Nanobody designs against a bacterial HicB family antitoxin

The target was a HicB family antitoxin from a type II toxin-antitoxin system.

Target sequence: MIKIEIYHDGEFYCARCIDDLDIFSQGKTLDEVVKNIKEAIILYFEDEPSDLAGFDRNPSIFSMMDLGEVHV

Starting nanobody, numbered sequentially along the chain: DVQLVESGGGLVQPGGSLRLSCAASGRDFSRDIMGWFRQAPGKAREFVVAIWYNGDTLDAVSLEGRFTISRDNAKNTVYLQINSLRPEDTAVYYCASFERPYGVNPRDLDEADYWGQGTLVTVSS

Here is the predicted structure of the unmutated complex.
């Protein structure tokens, strides 16, 4: 299972891996960032296939989203 | 030796258009994220636009879509089309490259692997 944090940085939605994998992407919408992080993961494992050995045959993605502050 | 060389800067009038070029050499840039940054006098260098290997682009929201990036991998060249020029667009424009298309934020200037020396765009009334 690949663990991804999704957050908005004030301008764009961002996604980064919270494991020791150096994976990041962004997008203007949530749909875009979800698409883009999946593409980034594929490119990462094309370059680093040995890192895939720490996951199941086809790694699933789990994501947490930082919804930002609420003013109370 | 890796080299990025910007060109096409100059003096233009408000409302005009300008096309900048960035010639890249010294390695294979076909998978790099390529980007444009700018630095106005007395200001910090700021993100303008980036392009991925697959042609996807991301532009700074504050620039209202007036800045269009394109790339020609056969020529190892990246272009910046600037339309509807305003005096606040006066800046030195820098080309940058990011070697890892999956592990970097191309809006963060500290993550760029290579920089050009810049080309000056002056917009005068």
């Amino acid at each position: 299972m690949i663990k991804i944090e999704i957050y908005h940085d004030g301008e764009f939605y961002c996604a980064r891996c919270i494991d020791d994998l150096d994976i990041f992407s962004q997008g203007k919408t949530l749909d875009e960032v979800v698409k883009n992080i999946k593409e980034a993961i594929i490119l990462y494992f094309e370059d680093e296939p040995s890192d895939l050995a720490g996951f199941d045959r086809n790694p699933s993605i789990f994501s947490m989203m930082d919804l930002g502050e609420v003013h109370v | 030796d890796v080299q990025l060389v910007e060109s096409g800067g100059g003096l233009v009038q408000p409302g005009g258009s300008l096309r900048l070029s960035c010639a890249a050499s010294g390695r294979d840039f076909s998978r790099d994220i390529m980007g444009w940054f700018r630095q106005a006098p007395g200001k910090a260098r700021e993100f303008v636009v980036a392009i991925w290997y697959n042609g996807d682009t991301l532009d700074a929201v504050s620039l209202e879509g007036r800045f269009t990036i394109s790339r020609d991998n056969a020529k190892n060249t990246v272009y910046l089309q600037i339309n509807s020029l305003r005096p606040e667009d006066t800046a030195v424009y820098y080309c940058a490259s990011f070697e890892r298309p999956y592990g970097v934020n191309p809006r963060d200037l500290d993550e760029a692997d290579y920089w050009g020396q810049g080309t000056l765009v002056t917009v005068s009334s």

All structures and binding outcomes here were computed rather than measured.

The first mutant combined Tyr102→Ile and Val104→Pro in CDR3. Tyr102 had lain against target Ala40, Leu43, Tyr44 and Asp47, hydrogen bonding to Asp47 and, backbone to backbone, to Phe24, which Val104 only grazed. With both edits in place, the binder was predicted to bind far worse than its parent, the starting design. It could not be placed reliably on the target. Losing the ring or kinking the loop could each have been responsible.

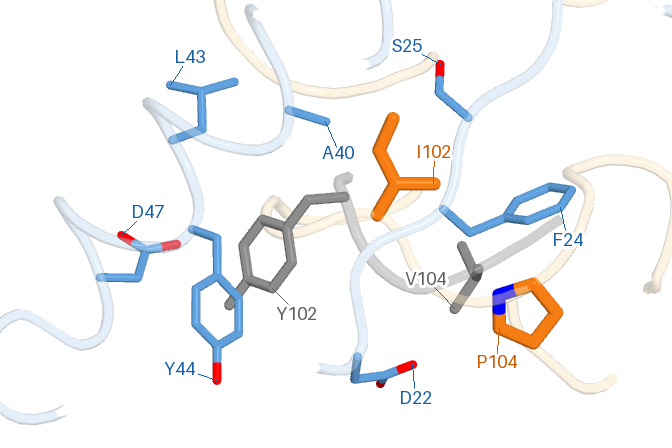
Tyr102→Ile and Val104→Pro near target Phe24, Leu43, Tyr44 and Asp47, with old side chains gray, new ones orange and target residues blue. Throughout, dashed lines are the polar contacts of just the one model drawn; the discussion ignores those that don't recur across predictions.

In CDR2, Asp56→Gly came with Leu58→Ile. Asp56 had formed a salt bridge with target Lys35 while sitting near the like charge of Glu39, and Leu58 had rested on target Phe12 and Gln26. Given these edits, the mutant was expected to roughly equal the parent, which was kept. Ile58 held the same partners, while Gly56 made no lasting contact. Shedding an attraction and a repulsion together may have cost little overall.

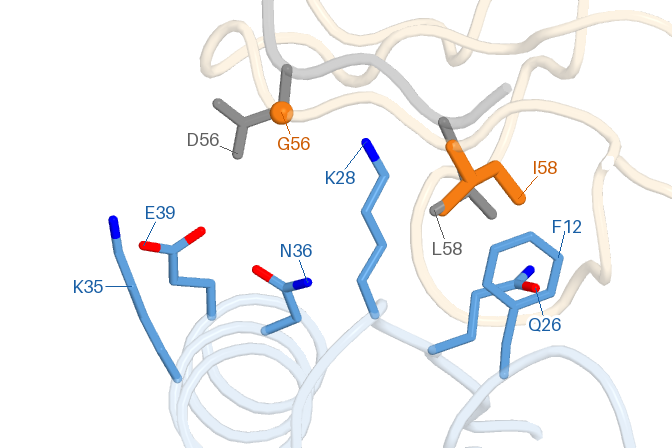
Asp56→Gly and Leu58→Ile, with target Phe12, Gln26, Lys35 and Glu39.

The binder was next changed by Val104→Gln and Asn105→Ala, where the valine had brushed target Phe24 and the asparagine had leaned on it. What followed in the prediction was weaker binding. No dependable pose emerged, so the cause could not be traced to either edit.

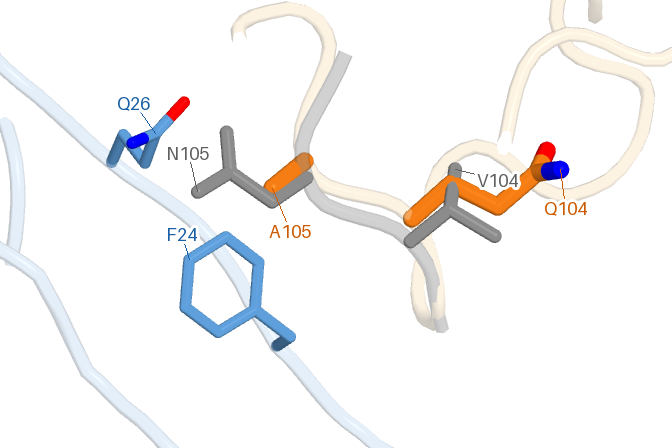
Val104→Gln and Asn105→Ala beside target Phe24 and Gln26.

Tyr102→Gly, on its own, removed the side chain that had met target Ala40, Leu43, Tyr44 and Asp47. On a quick pass, it seemed to hurt predicted binding badly, and the complex was left uncertain. Glycine can still make backbone hydrogen bonds, so the loss probably came from the missing ring and hydroxyl, perhaps along with a looser loop.

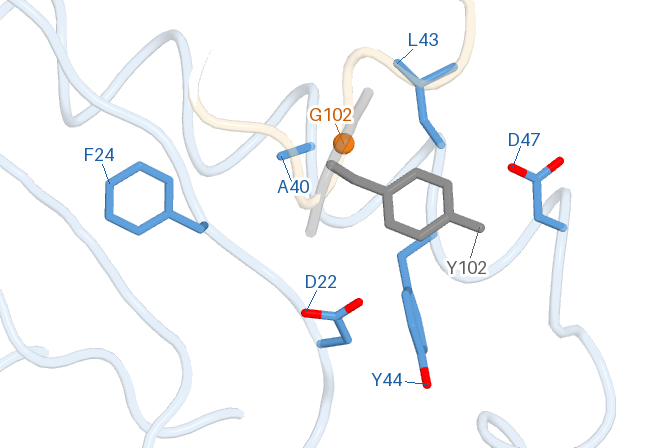
Tyr102→Gly, with target Phe24, Ala40, Leu43, Tyr44 and Asp47.

Arg31→Leu in CDR1 and Asp59→Leu in CDR2 replaced residues that had formed salt bridges with target Asp47 and Lys28, respectively. With the two leucines, the binder was predicted to bind far worse. It had no trustworthy pose. Leucine cannot pair with a charge, which suggested that at least one of these bridges mattered.

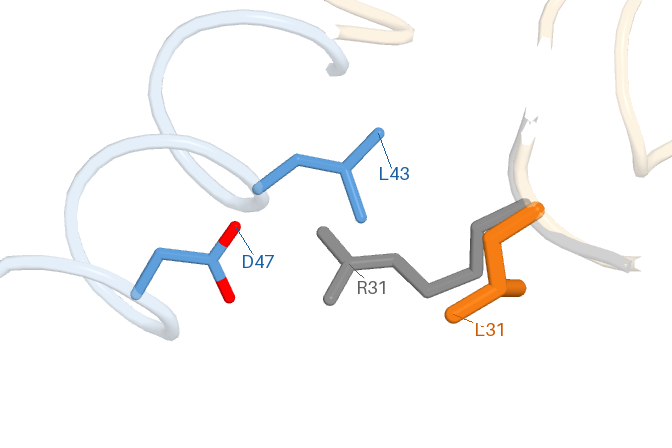
Arg31→Leu near target Leu43 and Asp47, with the mutant laid onto the parent's pose.

Asp56→Asn was paired with Leu109→Pro. Asp56 had sat between target Lys35 and Glu39, while Leu109 in CDR3 had no regular contact with the target. This mutant was expected to surpass the parent, and both edits were carried forward. Asn56 hydrogen bonded to target Asn36, and Pro109 stayed clear of the interface. A neutral amide plausibly avoided repulsion from Glu39 while offering a bond that glycine could not, though the proline may also have helped by stiffening CDR3.

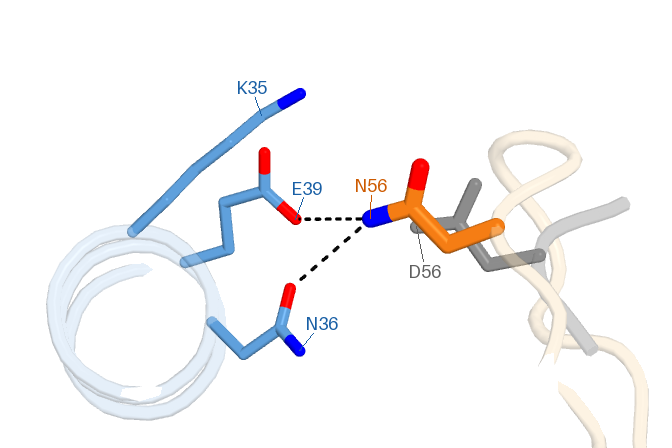
Asp56→Asn, with target Lys35, Asn36 and Glu39.

The single edit Asn105→Asp put a charge on a CDR3 residue that had lain against target Phe24. What followed was a large predicted enhancement, and this mutant became the parent. Asp105 still lay against Phe24, and the changes appeared elsewhere. Binder Trp52 and Asn54 engaged target Asn36, and Asn54 also reached Lys35, while binder Arg100 lost its bridge to target Asp22 and Arg107 its hydrogen bond to Gln26. The binder may have settled differently against the helix, but the local contacts did not explain the gain.

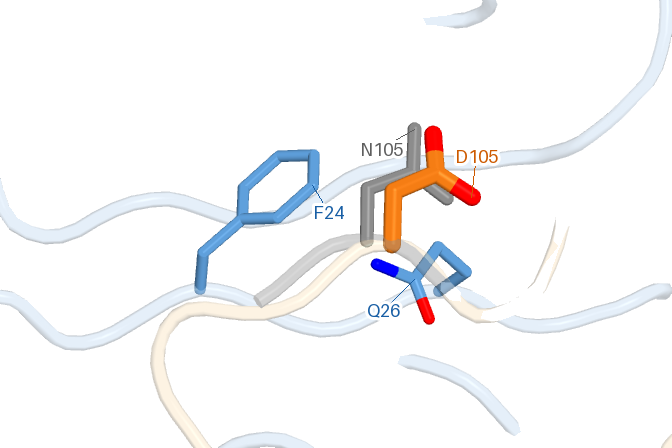
Asn105→Asp beside target Phe24 and Gln26.

Leu58→Phe enlarged a binder side chain that now rested on target Phe12 and Gly27. At a glance, it seemed to hurt predicted binding severely, and the leucine stayed. The ring additionally reached target Gln26 and Lys28, and binder Tyr53 found a hydrogen bond to target Glu39, but Trp52 and Asn54 lost their new hold on the helix. The extra bulk probably shifted CDR2 out of position.

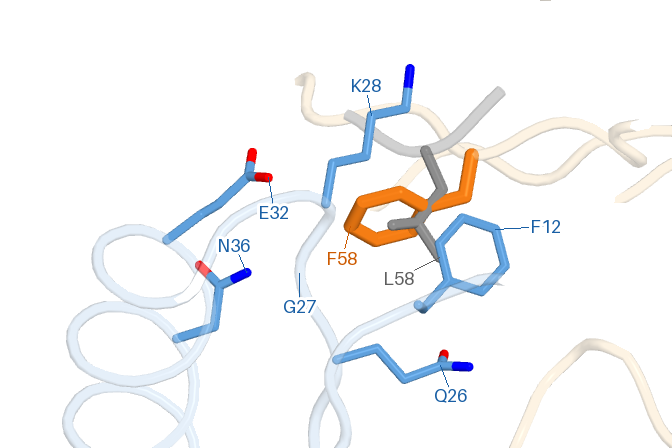
Leu58→Phe among target Phe12, Gln26, Gly27, Lys28 and Asn36.

Arg31→Lys came with Tyr102→Arg. Arg31 had touched target Leu43 and paired with Asp47, and Tyr102 had occupied its site at Ala40, Leu43, Tyr44 and Asp47. With these edits, the modelled binding was far worse. Lys31 paired with target Glu46 instead, while Arg102 covered much of the tyrosine's site and bridged to Asp47. Further off, binder Asp59 lost its bridge to target Lys28. A flexible, charged chain was probably a poor substitute for a ring on this largely nonpolar patch, although the lysine may have shared the blame.

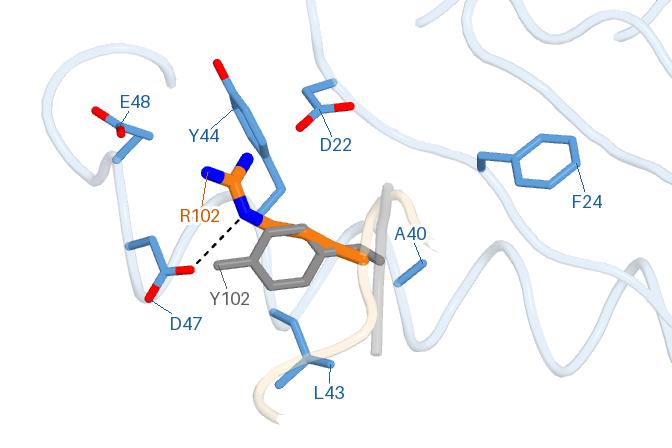
Tyr102→Arg, with target Phe24, Ala40, Leu43, Tyr44 and Asp47.

The next mutant carried Tyr53→Lys in CDR2 and Gly103→Ala in CDR3. Tyr53 had no persistent target contact in this parent, and Gly103 had shared a backbone hydrogen bond with target Phe24. The pair was expected to outdo the parent, and both edits were adopted. Lys53 lay against target Glu39, without a defined salt bridge, and Ala103 only skimmed Phe24. Binder Arg31 gained a bridge to target Glu46, Trp52 bonded to Ser25, and Asn54 now bonded to Glu39 through its backbone. Positive charge may have suited the acidic helix, or alanine may have steadied CDR3; the two effects were not separated.

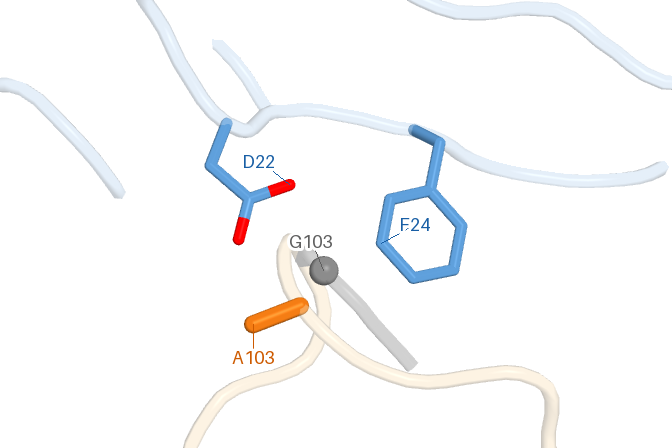
Gly103→Ala near target Asp22 and Phe24.

The binder was then changed by Leu58→Tyr and Tyr102→Leu. Leu58 had touched target Phe12, Gly27 and Lys28, and Tyr102 had held its helix site and its backbone bond to target Phe24. The predicted consequence was severe impairment. No credible pose was obtained. Either edit could have been enough, since a ring at 58 and the loss of the ring at 102 had each fared badly alone.

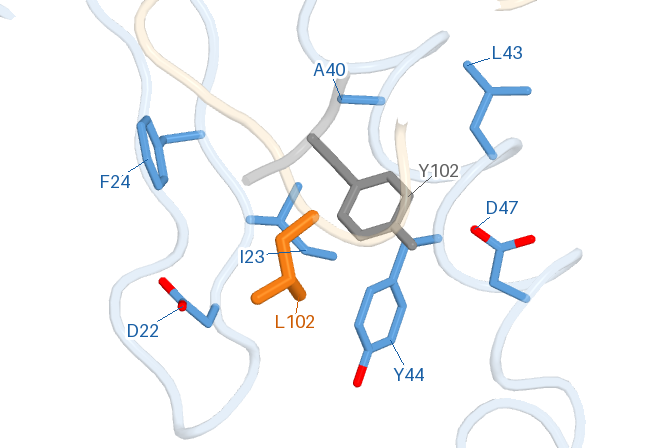
Tyr102→Leu near target Phe24, Leu43, Tyr44 and Asp47, with the mutant laid onto the parent's pose.

Asn54→Leu was combined with Asp105→Gln. Asn54 had lain along target Lys35 and Glu39, hydrogen bonding to Asn36 and Glu39, while Asp105 only grazed target Phe24 and Gln26. In brief, the pair seemed to hurt predicted binding. Leu54 kept the packing but neither hydrogen bond, and Gln105 settled against Phe24. Binder Asn56 also lost its bond to the backbone of target Glu32, and Val104 its backbone bond to Gln26. A thinner polar network along the helix was a likely cause, though Gln105 may have contributed.

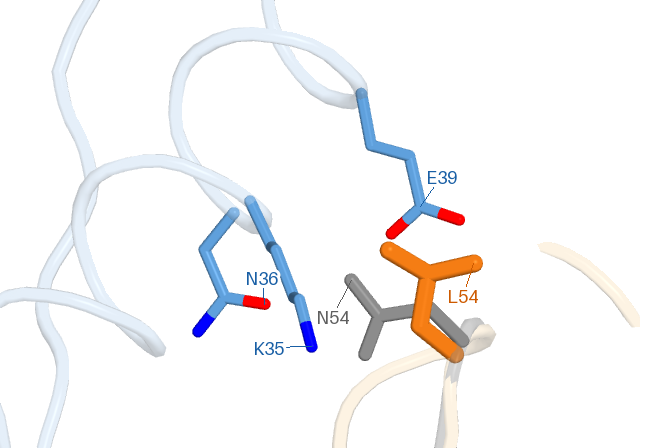
Asn54→Leu, with target Lys35, Asn36 and Glu39.

Leu58→Phe was tried again on the newer parent, where the leucine touched target Phe12, Gly27 and Lys28. With it, the binder was predicted to bind worse, though by less than before. The ring met Phe12 and Gln26 but left Gly27 and Lys28. Poor fit again seemed likely, as the leucine appeared to sit more snugly along the target strand.

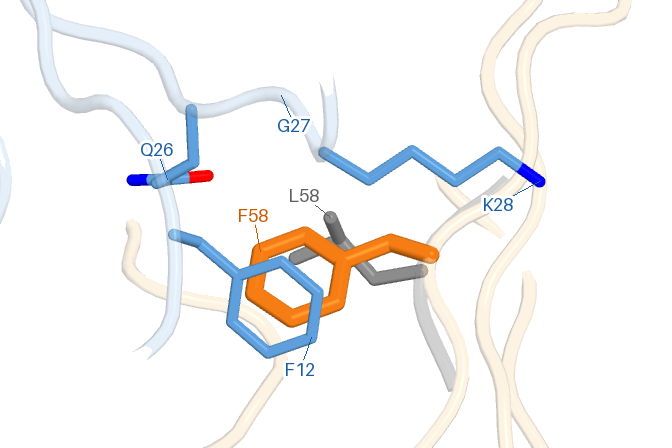
Leu58→Phe, with target Phe12, Gln26, Gly27 and Lys28.

Asp105→Asn restored the starting residue where the aspartate lightly touched target Phe24 and Gln26. Given this edit, the mutant was expected to about match the parent, so Asp105 remained. Asn105 and binder Arg107 gained hydrogen bonds to target Gln26, while Val104 lost its own. These exchanges may have balanced out, and the aspartate's large earlier benefit apparently depended on the surrounding sequence.

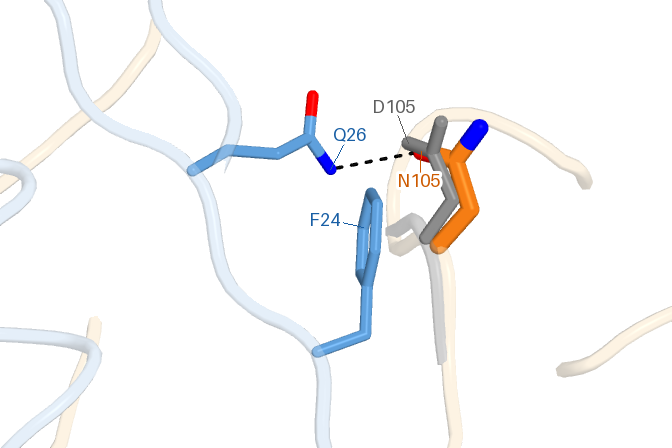
Asp105→Asn beside target Phe24 and Gln26.

CDR2 was altered by Asn56→Phe and Leu58→Asp. Asn56 had hydrogen bonded to target Asn36 and the backbone of Glu32, and Leu58 had covered target Phe12, Gly27 and Lys28. What followed was a large drop in predicted binding. Phe56 touched Glu32 and Lys35 but made no hydrogen bonds. Asp58 bonded to Gln26 and the backbone of Lys28, yet placed its charge against Phe12 and close to Glu32. Each side chain probably had the wrong polarity for its surroundings.

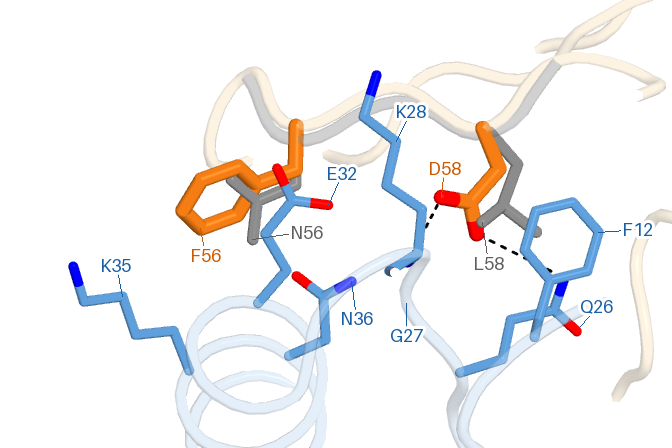
Asn56→Phe and Leu58→Asp among target Phe12, Gln26, Lys28, Glu32 and Asn36.

Leu58→Pro and Asp59→Arg replaced the leucine lying on target Phe12, Gly27 and Lys28 and the aspartate paired with Lys28. The short verdict was that they seemed to hurt predicted binding greatly. Pro58 retained only Phe12, Arg59 merely brushed that residue, and binder Thr57 lost its hydrogen bond to Lys28. Reversing the charge and constraining the backbone could both have loosened the grip on this lysine.

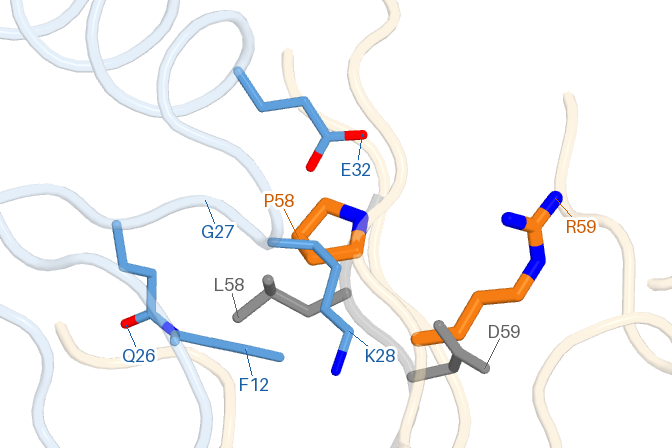
Leu58→Pro and Asp59→Arg, with target Phe12, Gly27 and Lys28.

Lys53→Asp and Asn54→Glu changed two binder residues that had lain against target Glu39, with Asn54 also meeting Lys35 and Asn36. With these edits, the binder was predicted to bind far worse. Its position on the target was unresolved. Two carboxylates facing Glu39 would plausibly have been repelled.

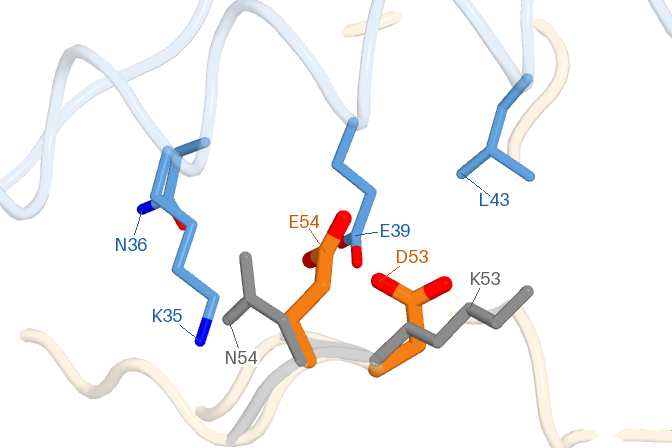
Lys53→Asp and Asn54→Glu near target Lys35, Asn36 and Glu39, with the mutant laid onto the parent's pose.

Arg31→Val shortened a CDR1 side chain that had touched target Leu43 and bridged to both Glu46 and Asp47. This mutant was expected to fall short of the parent. Val31 kept the Leu43 contact but neither salt bridge, which suggested that the arginine's charge and reach were what counted.

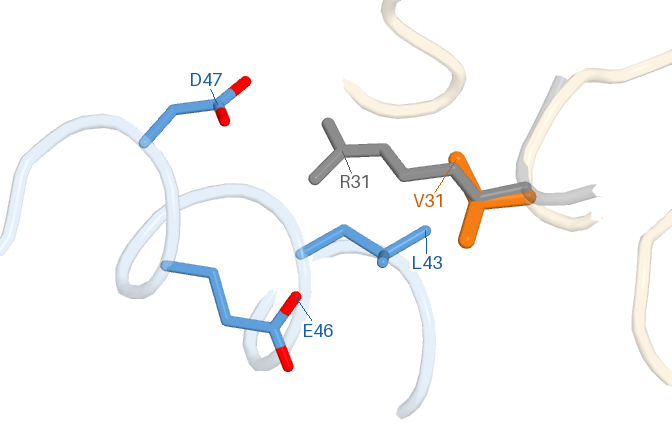
Arg31→Val, with target Leu43, Glu46 and Asp47.

The best design overall carried Tyr53→Lys, Asp56→Asn, Gly103→Ala, Asn105→Asp and Leu109→Pro. It was predicted to bind far better than the starting nanobody, with a confidently modelled interface.

Final sequence: DVQLVESGGGLVQPGGSLRLSCAASGRDFSRDIMGWFRQAPGKAREFVVAIWKNGNTLDAVSLEGRFTISRDNAKNTVYLQINSLRPEDTAVYYCASFERPYAVDPRDPDEADYWGQGTLVTVSS

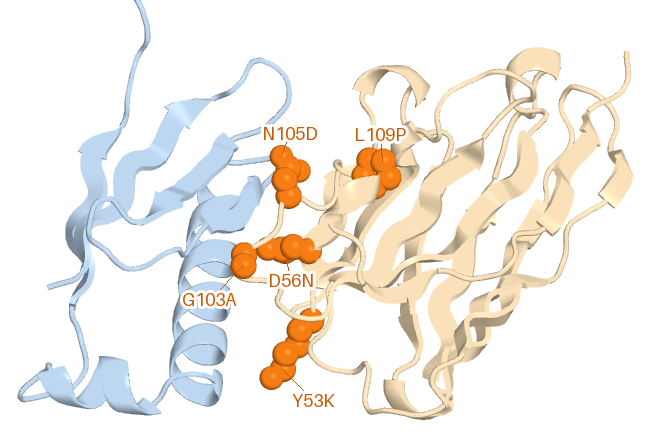
The whole final complex, with the target pale blue, the binder pale orange and the side chains that differ from the start as orange spheres.

The predictions favored tyrosine at binder position 102, with its ring against target Ala40, Leu43 and Tyr44, a hydrogen bond to Asp47 and its backbone paired with Phe24. Every mutant that replaced it fared far worse, though only glycine was tested alone. Beside it, they favored arginine at 31 to span target Glu46 and Asp47. Along the target helix from Glu32 to Glu39, they favored neutral hydrogen-bonding amides at binder positions 54 and 56 and, less certainly, lysine at 53.

At target Phe12, Gly27 and Lys28, the preference was for a medium aliphatic side chain at binder position 58, ideally leucine, followed by Asp59 to pair with the lysine. Position 105 accepted aspartate or asparagine in the later parent. Binder Trp52, Thr57, Val61, Pro101 and Arg107 also contributed contacts, the arginine bridging to target Asp9 and Glu11, but none was varied. The predictions argued against rings at 58 and against losing the charge at 31. On the weaker evidence of paired edits, they also argued against acids at 53 and 54, hydrophobic residues at 54 and 56, proline or aspartate at 58, and removing or reversing the charge at 59.